# Mutational series of a nanobody against a Nitrosopumilales HPt domain-containing protein

## The starting interface

The starting design was a nanobody (VHH) modelled against a largely helical surface of an HPt domain-containing protein from Nitrosopumilales. All structures and binding outcomes described here were computed, and none was measured.

Target sequence, possibly a single domain of the protein: MSNEFLKVATAEINDEISTISNILSACHTPLDVSANASKIQKSTHKIKGLAPMMGKEELGALSSMLDSLLKKITDETITDEIFESLIISVDAMKKSMTQSDINLNEIKQKIFQISSTFI

Starting nanobody: EVQLVESGGGLVQPGGSLRLSCAASGFTDFGFQPIGWVRRAPGKGEELVARILLVLGDTYYADSVKGRFTISADISKNTAYLQMNSLRVEDTAVYYCARERFSSGRGYYFDIWGQGTLVTVSS

Here is the predicted structure of the unmutated complex.
């Protein structure tokens, strides 16, 4: 894996995480989340593809689950629990880019548990 | 049923140390909801002393305790801790642990409280 590839991929992943974060910060209700789900999904789709290529398997797996969830909640009513879990997920994704001790699989398991009717 | 039970309070001299425990039961998602320590002293309101969201490693401390108190948690025991060092008379209070919850209409608020443990700092 070249250092140039890692630099470019890191920057792209960070940009996509920031995009998701900015969209979610403007959401005030679960309906806002559902209305913006397709925009968020565009970013999770890119991260899902890039993260495994950088050896960030947990980030890729979480992004893949979020990508699937976001496709299914478009124009659907979601719970406050799902909304909160998306906020936590974005913060975890940010931390994982600079810290090695963030357990993204725990977050993925939580999302699976609370979103089982969608995914 | 979800419960929080505090322990470890007591009488201690200024400069001393205590460790409070907050045992959680009935949680399926310990570590995903913030746990806070809130204290009440006579004639004063509530003060959020410390808060942890274990899954992210996020901690908060009130300025009044920063550098002296440390919050931590152990998922395997479903227990949060507050290590209190360099205790001062003004730390005398009933200490409650509480779970923080998100609601889209309210934001974050504490929805489950323990019954409290008394800490008295006196010579």

Residues are numbered sequentially along each chain, without an antibody scheme. In the nanobody's CDR1, D29 and F32 met the target helix bearing E106, I107 and K110. In CDR2, V55 touched target I107, L56 lay against the helix running from I88 to K95, and D58 paired with K95. In CDR3, F102 and S104 reached the area around target D80, F83 and E84. Each round introduced mutations into the template, meaning the best nanobody up to that point.

## CDR1 and CDR2 against the target helices

Round 1 tested D29L/V55A. D29 had formed a salt bridge with target K110 while lying near the like-charged E81, and V55 had rested on target I107. The pair was predicted to diminish binding greatly, and the variant could not be placed with confidence. Losing a charge pair along with some hydrophobic surface may have undermined the starting pose.

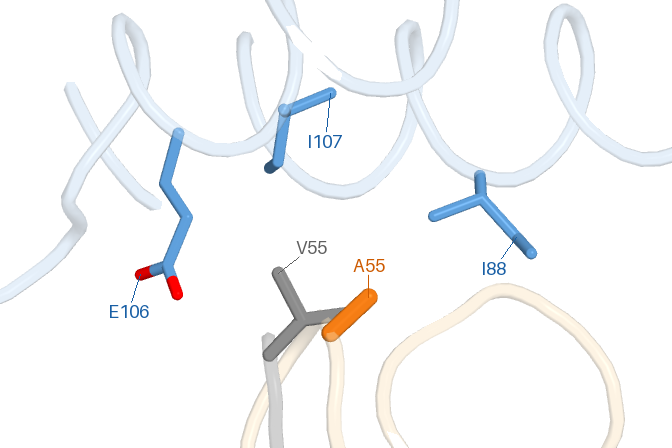
V55A near target I88, E106 and I107, with the old side chain gray, the new one orange and target residues blue. These views use one predicted model apiece and draw its polar contacts as dashes; only those that persist from model to model count as bonds in the text.

In round 2, D58K/Y108F altered the aspartate paired with target K95 and a tyrosine that grazed target E84. Predicted affinity was lower. No reliable pose emerged, but a lysine facing K95 would plausibly turn attraction into repulsion.

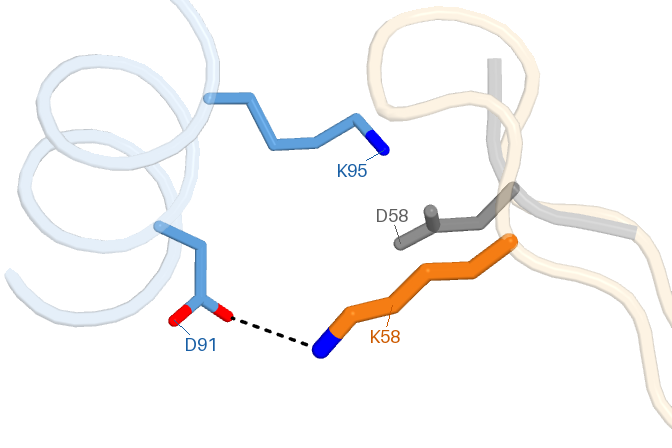
D58K beside target D91 and K95.

Round 3, D29S/L56F, again replaced the partner of target K110, together with the leucine nestled among target I88, D91, A92 and K95. This variant was expected to be a much weaker binder, and its placement was uncertain. A rigid phenyl ring may have been too bulky for the leucine's site, although the lost salt bridge could also have mattered.

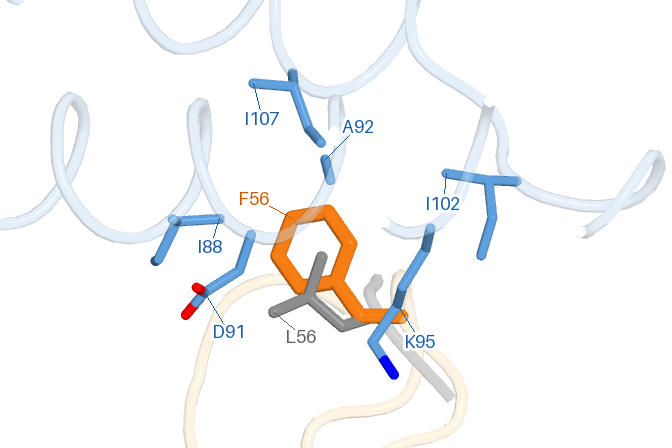
L56F, superimposed on the template pose, among target I88, D91, A92 and K95.

Round 4 combined F32T/L56D. F32 had lain across target E106, I107 and K110, and L56 against I88, D91, A92 and K95. The mutations were predicted to be strongly deleterious, leaving no dependable pose. Both removed nonpolar surface, and the new aspartate would probably be repelled by target D91.

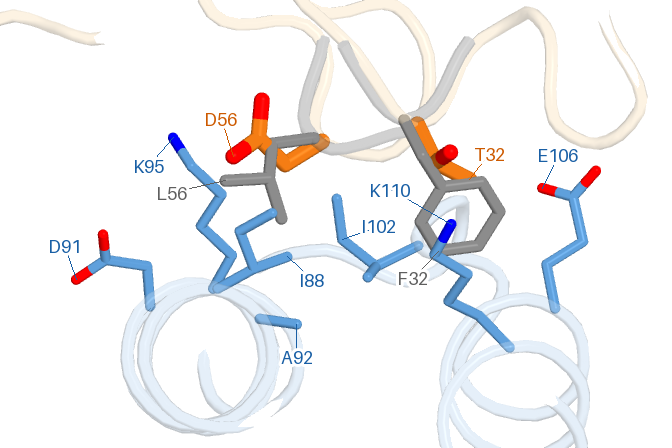
L56D and F32T, superimposed on the template pose, with target I88, D91, K95, E106 and K110.

## CDR3 and the rim of the interface

Round 5 introduced S104F/Y108D. S104 had hydrogen-bonded to target D80 and touched P30 and F83, while Y108 only brushed target E84. The pair was predicted to destabilize the complex. Without a trustworthy pose the cause remained open, but lost hydrogen bonding and an added carboxylate near an acidic patch were both plausible.

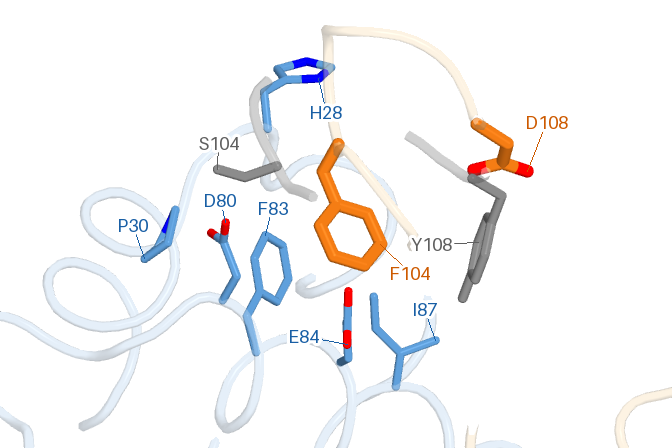
S104F and Y108D near target P30, D80, F83 and E84.

In round 6, G31R/S103G changed a glycine with no persistent target contact and a serine that skimmed target D80. The mutations were predicted to boost binding, and the variant became the template. The pose shifted, with R31 forming a salt bridge to target E106 and nanobody R101 pairing with target D80 and E84. F102 exchanged target F83 for I87, and D29 left target K110. Better charge matching probably helped, and the flexible glycine may have let CDR3 resettle, but neither mutation was tested alone.

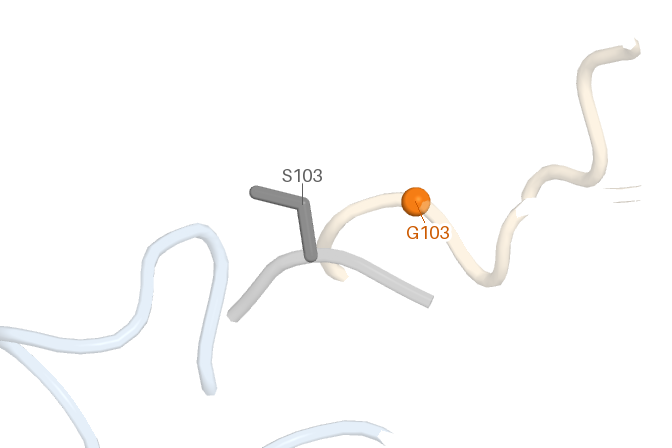
S103G, with the previous nanobody superimposed on the new pose.

## Salt bridges and neighbouring hydrophobic contacts

Round 7 applied R31N/L56H, replacing the arginine paired with target E106 and the leucine seated on target I88, A92 and K95. Predicted affinity was far lower, and no pose was well defined. Asparagine cannot sustain a salt bridge, and the polar histidine ring probably suited the leucine's site poorly.

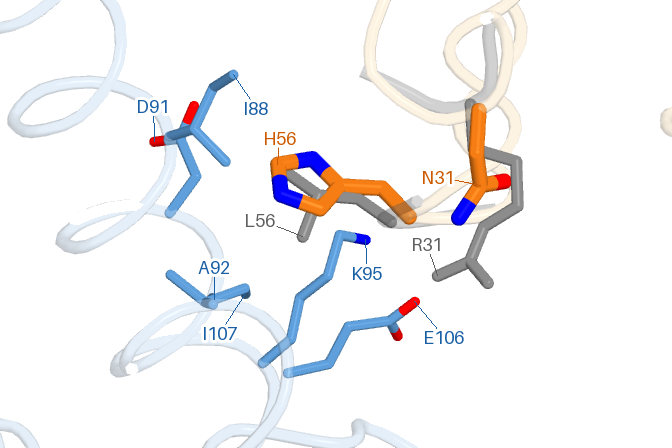
L56H and R31N, superimposed on the template pose, with target I88, A92, K95 and E106.

Round 8 examined D58W/R101Y. D58 had paired with target K95, and R101 with target D80 and E84. The combination was predicted to destabilize the complex severely. It gave no credible pose, possibly because neutral aromatic rings had replaced complementary charges in both CDR2 and CDR3.

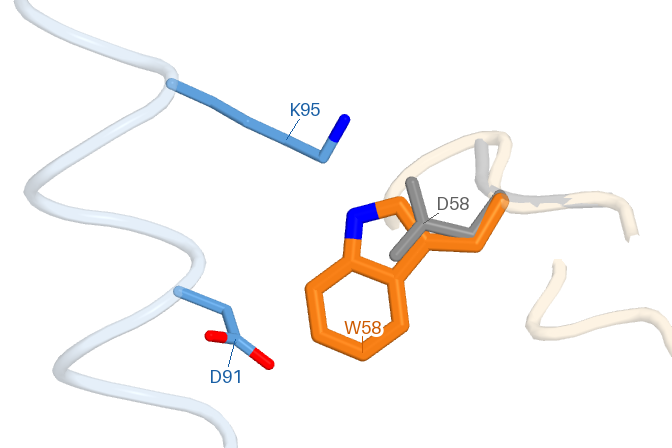
D58W, superimposed on the template pose, beside target D91 and K95.

In round 9, F102L/S104L replaced a phenylalanine lying against target E84, I87 and I88 and a serine that now made only glancing contact with target C27 and H28. The variant was expected to be a stronger binder, and both mutations were carried forward. L102 kept the same neighbours and added a backbone hydrogen bond to E84, whereas L104 scarcely reached H28. The smaller side chain at 102 may have let the loop sit better against the helix, though the contributions were not separated.

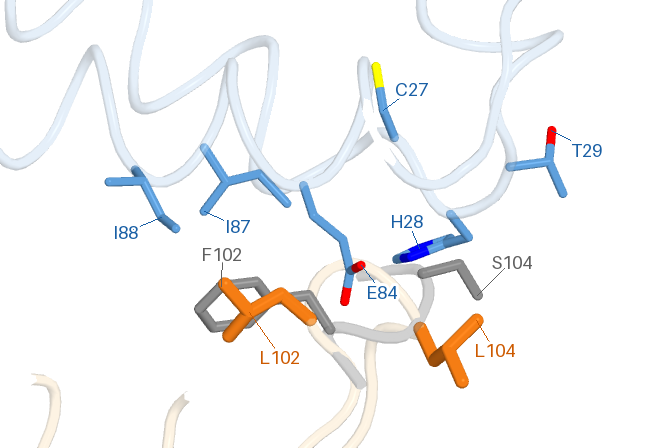
F102L and S104L with target C27, H28, E84, I87 and I88.

Round 10, R31N/F32E, changed adjacent CDR1 residues. R31 had paired with target E106, and F32 had covered target I88, E106, I107 and K110. The mutations were predicted to diminish binding sharply, and no convincing pose was found. A likely explanation was that the loop lost its aromatic contact and presented a negative charge, in place of a positive one, to E106.

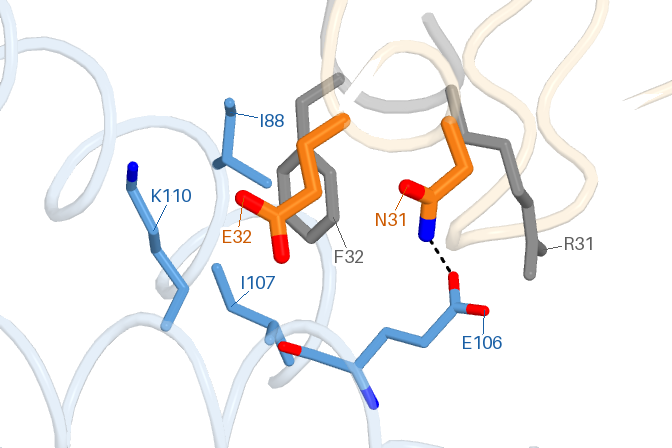
F32E and R31N near target I88, E106, I107 and K110.

## Side chains along CDR2 and CDR3

Round 11 tested R99N/G103Q. R99 had no lasting contact with the target, and G103 lightly touched target C27, H28, F83 and I87. The pair was predicted to be deleterious. Q103 nevertheless hydrogen-bonded to target D80 and E84 and leaned on F83, while N99 remained unengaged. These contacts did not explain the loss, which may have arisen within the loop itself.

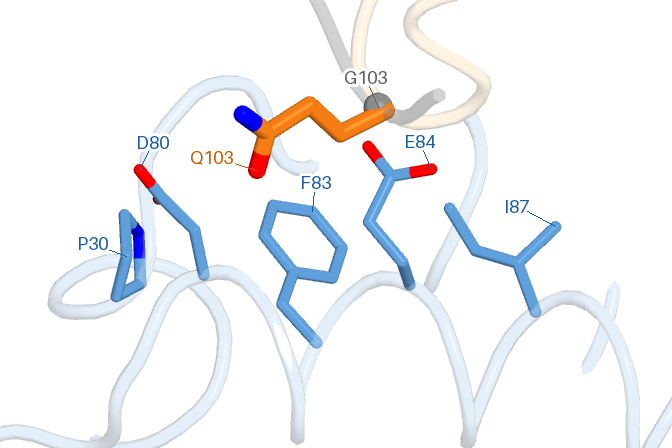
G103Q near target D80, F83, E84 and I87.

In round 12, L56I/G105L altered the leucine on target I88, A92 and K95 and a glycine at the edge of target H28. Predicted affinity was much lower. I56 touched D91, A92 and K95 but no longer I88, which nanobody L53 now contacted, and L105 found no consistent partner. Isoleucine branches closer to the backbone and may have fitted less well, or the loss of glycine may have constrained CDR3.

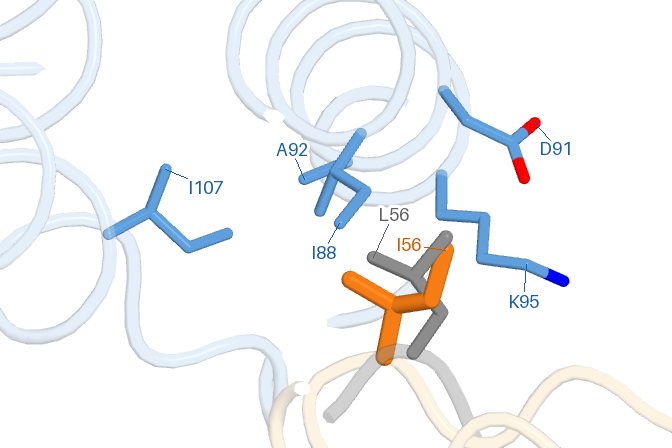
L56I among target I88, D91, A92 and K95.

Round 13 introduced D58N/L104Y, replacing the partner of target K95 and a leucine in marginal contact with target H28. This variant was expected to be a weaker binder. It adopted a different pose, with N58 hydrogen-bonded to target S21, N22 and S25 and Y104 against target P30. The move suggested that the charge on D58 helped to position the nanobody.

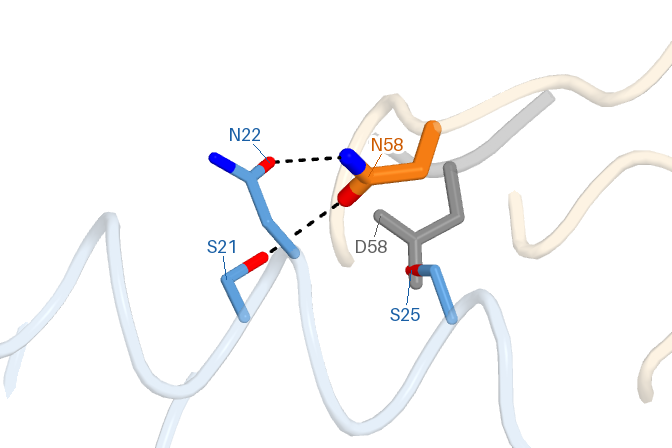
D58N near target S21, N22 and S25, with the template superimposed on the new pose.

Round 14 examined R101L/G105R. R101 had lain against target D80 in a salt bridge, and G105 had grazed target H28. The mutations were predicted to diminish binding. L101 only brushed target E84, and R105 remained at the fringe of H28, so an arginine further along the loop apparently did not replace the lost charge pair.

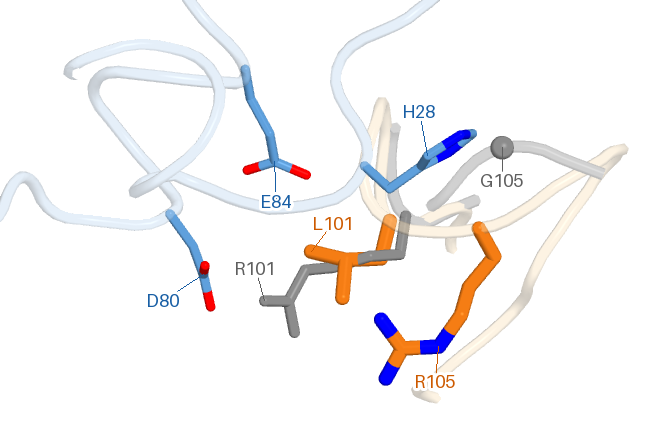
G105R and R101L with target H28, D80 and E84.

In round 15, V55H/G103H changed residues in light contact with the target, V55 with I88, E106 and I107, and G103 with C27, H28, F83 and I87. The pair was predicted to be highly deleterious. The nanobody took a different pose, with H55 on target A11 and H103 lacking a stable contact. The original site may have had too little room for one or both rings.

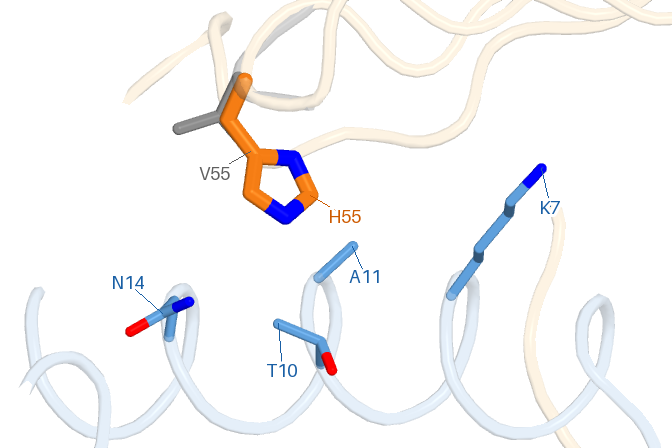
V55H near target K7, T10, A11 and N14, with the template superimposed on the new pose.

Round 16, R99N/G103N, returned to the arginine without a regular target partner and the glycine that skimmed target C27, H28, F83 and I87. Predicted affinity was lower than the template's. N99 stayed unengaged, N103 just reached I87, and nanobody L102 lost its backbone hydrogen bond to target E84. Either mutation could have disturbed the shape of CDR3.

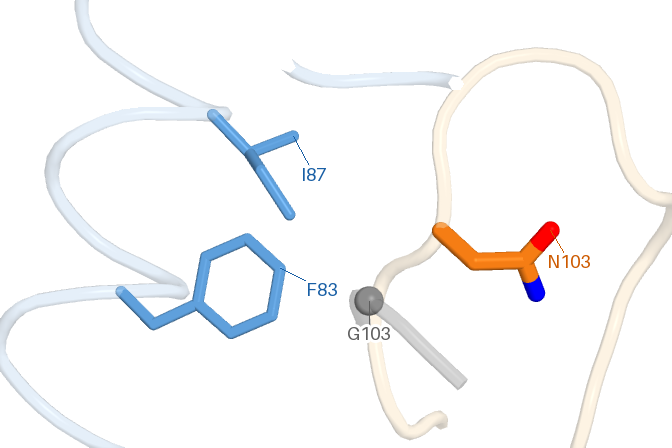
G103N beside target F83 and I87.

Round 17 combined V55L/R101L, changing the valine loosely touching target I88, E106 and I107 and the arginine paired with target D80. The mutations were predicted to destabilize the complex markedly. L55 met target I107 and L101 met target E84, but the salt bridge was gone and nanobody L56 had left I88. The larger residue at 55 may have displaced its neighbour, compounding the loss of charge.

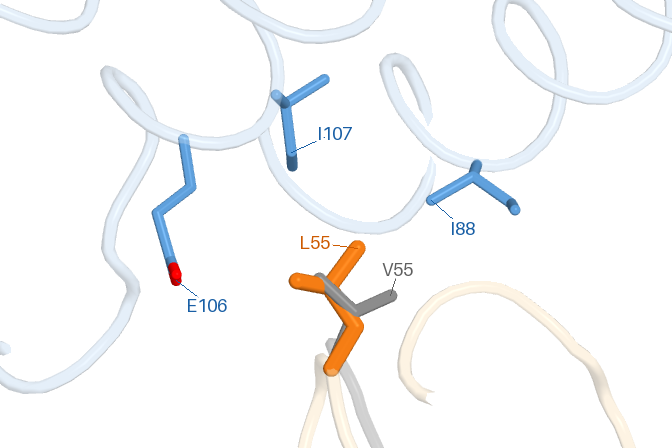
V55L near target I88, E106 and I107.

In round 18, L53I/R99Q altered a leucine that grazed target I88 and the arginine lacking a steady target contact. The variant was expected to be a far weaker binder. Neither new residue engaged the target, so the contacts did little to explain a loss of this size. An indirect effect on loop support was possible.

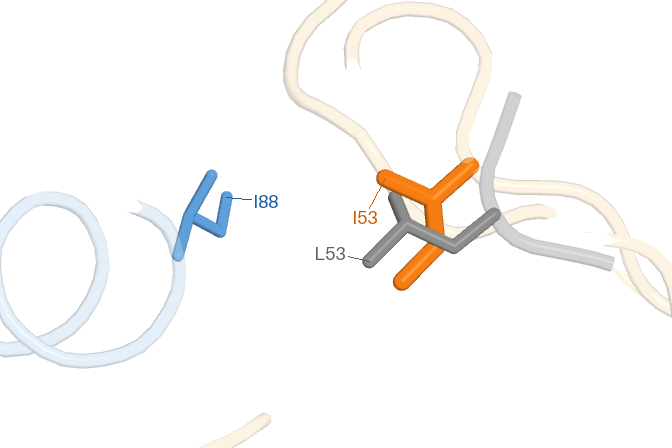
L53I beside target I88.

## The interface as a whole

The highest-ranked design was the round 9 variant, which carried G31R/F102L/S103G/S104L. Its predicted affinity was far higher than that of the starting design, and its interface was modelled with moderate confidence.

Final nanobody: EVQLVESGGGLVQPGGSLRLSCAASGFTDFRFQPIGWVRRAPGKGEELVARILLVLGDTYYADSVKGRFTISADISKNTAYLQMNSLRVEDTAVYYCARERLGLGRGYYFDIWGQGTLVTVSS

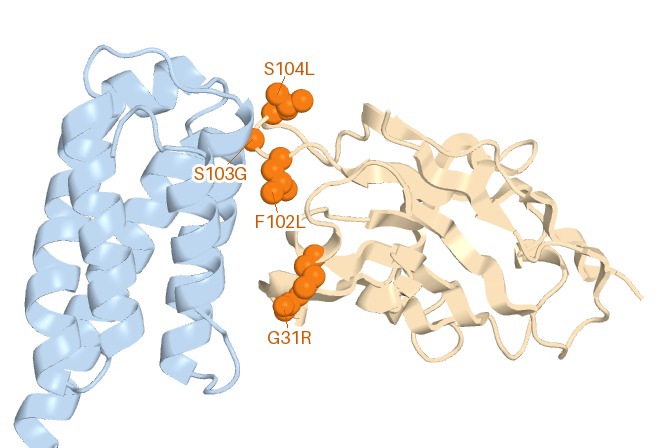
The final complex, with the target pale blue, the nanobody pale orange and side chains that differ from the start as orange spheres.

The predictions favored hydrophobic contacts gathered around target I88. In the nanobody these came from an aromatic residue at 32, also reaching target I107 and K110, a leucine at 56, reaching A92 and K95, and a leucine at 102, reaching E84 and I87. Complementary charges surrounded them: arginine at 31 for target E106, aspartate at 58 for target K95, and arginine at 101 for target D80.

Because mutations came in pairs, preferences at single positions remained inferences. With that limit, the predictions favored glycine at 103 and retention of L53, V55, R99 and G105, despite their sparse contacts. They disfavored neutralizing or reversing the paired charges at 31, 58 and 101, placing a polar residue at 32, and replacing L56 with an aromatic, polar or even isomeric side chain.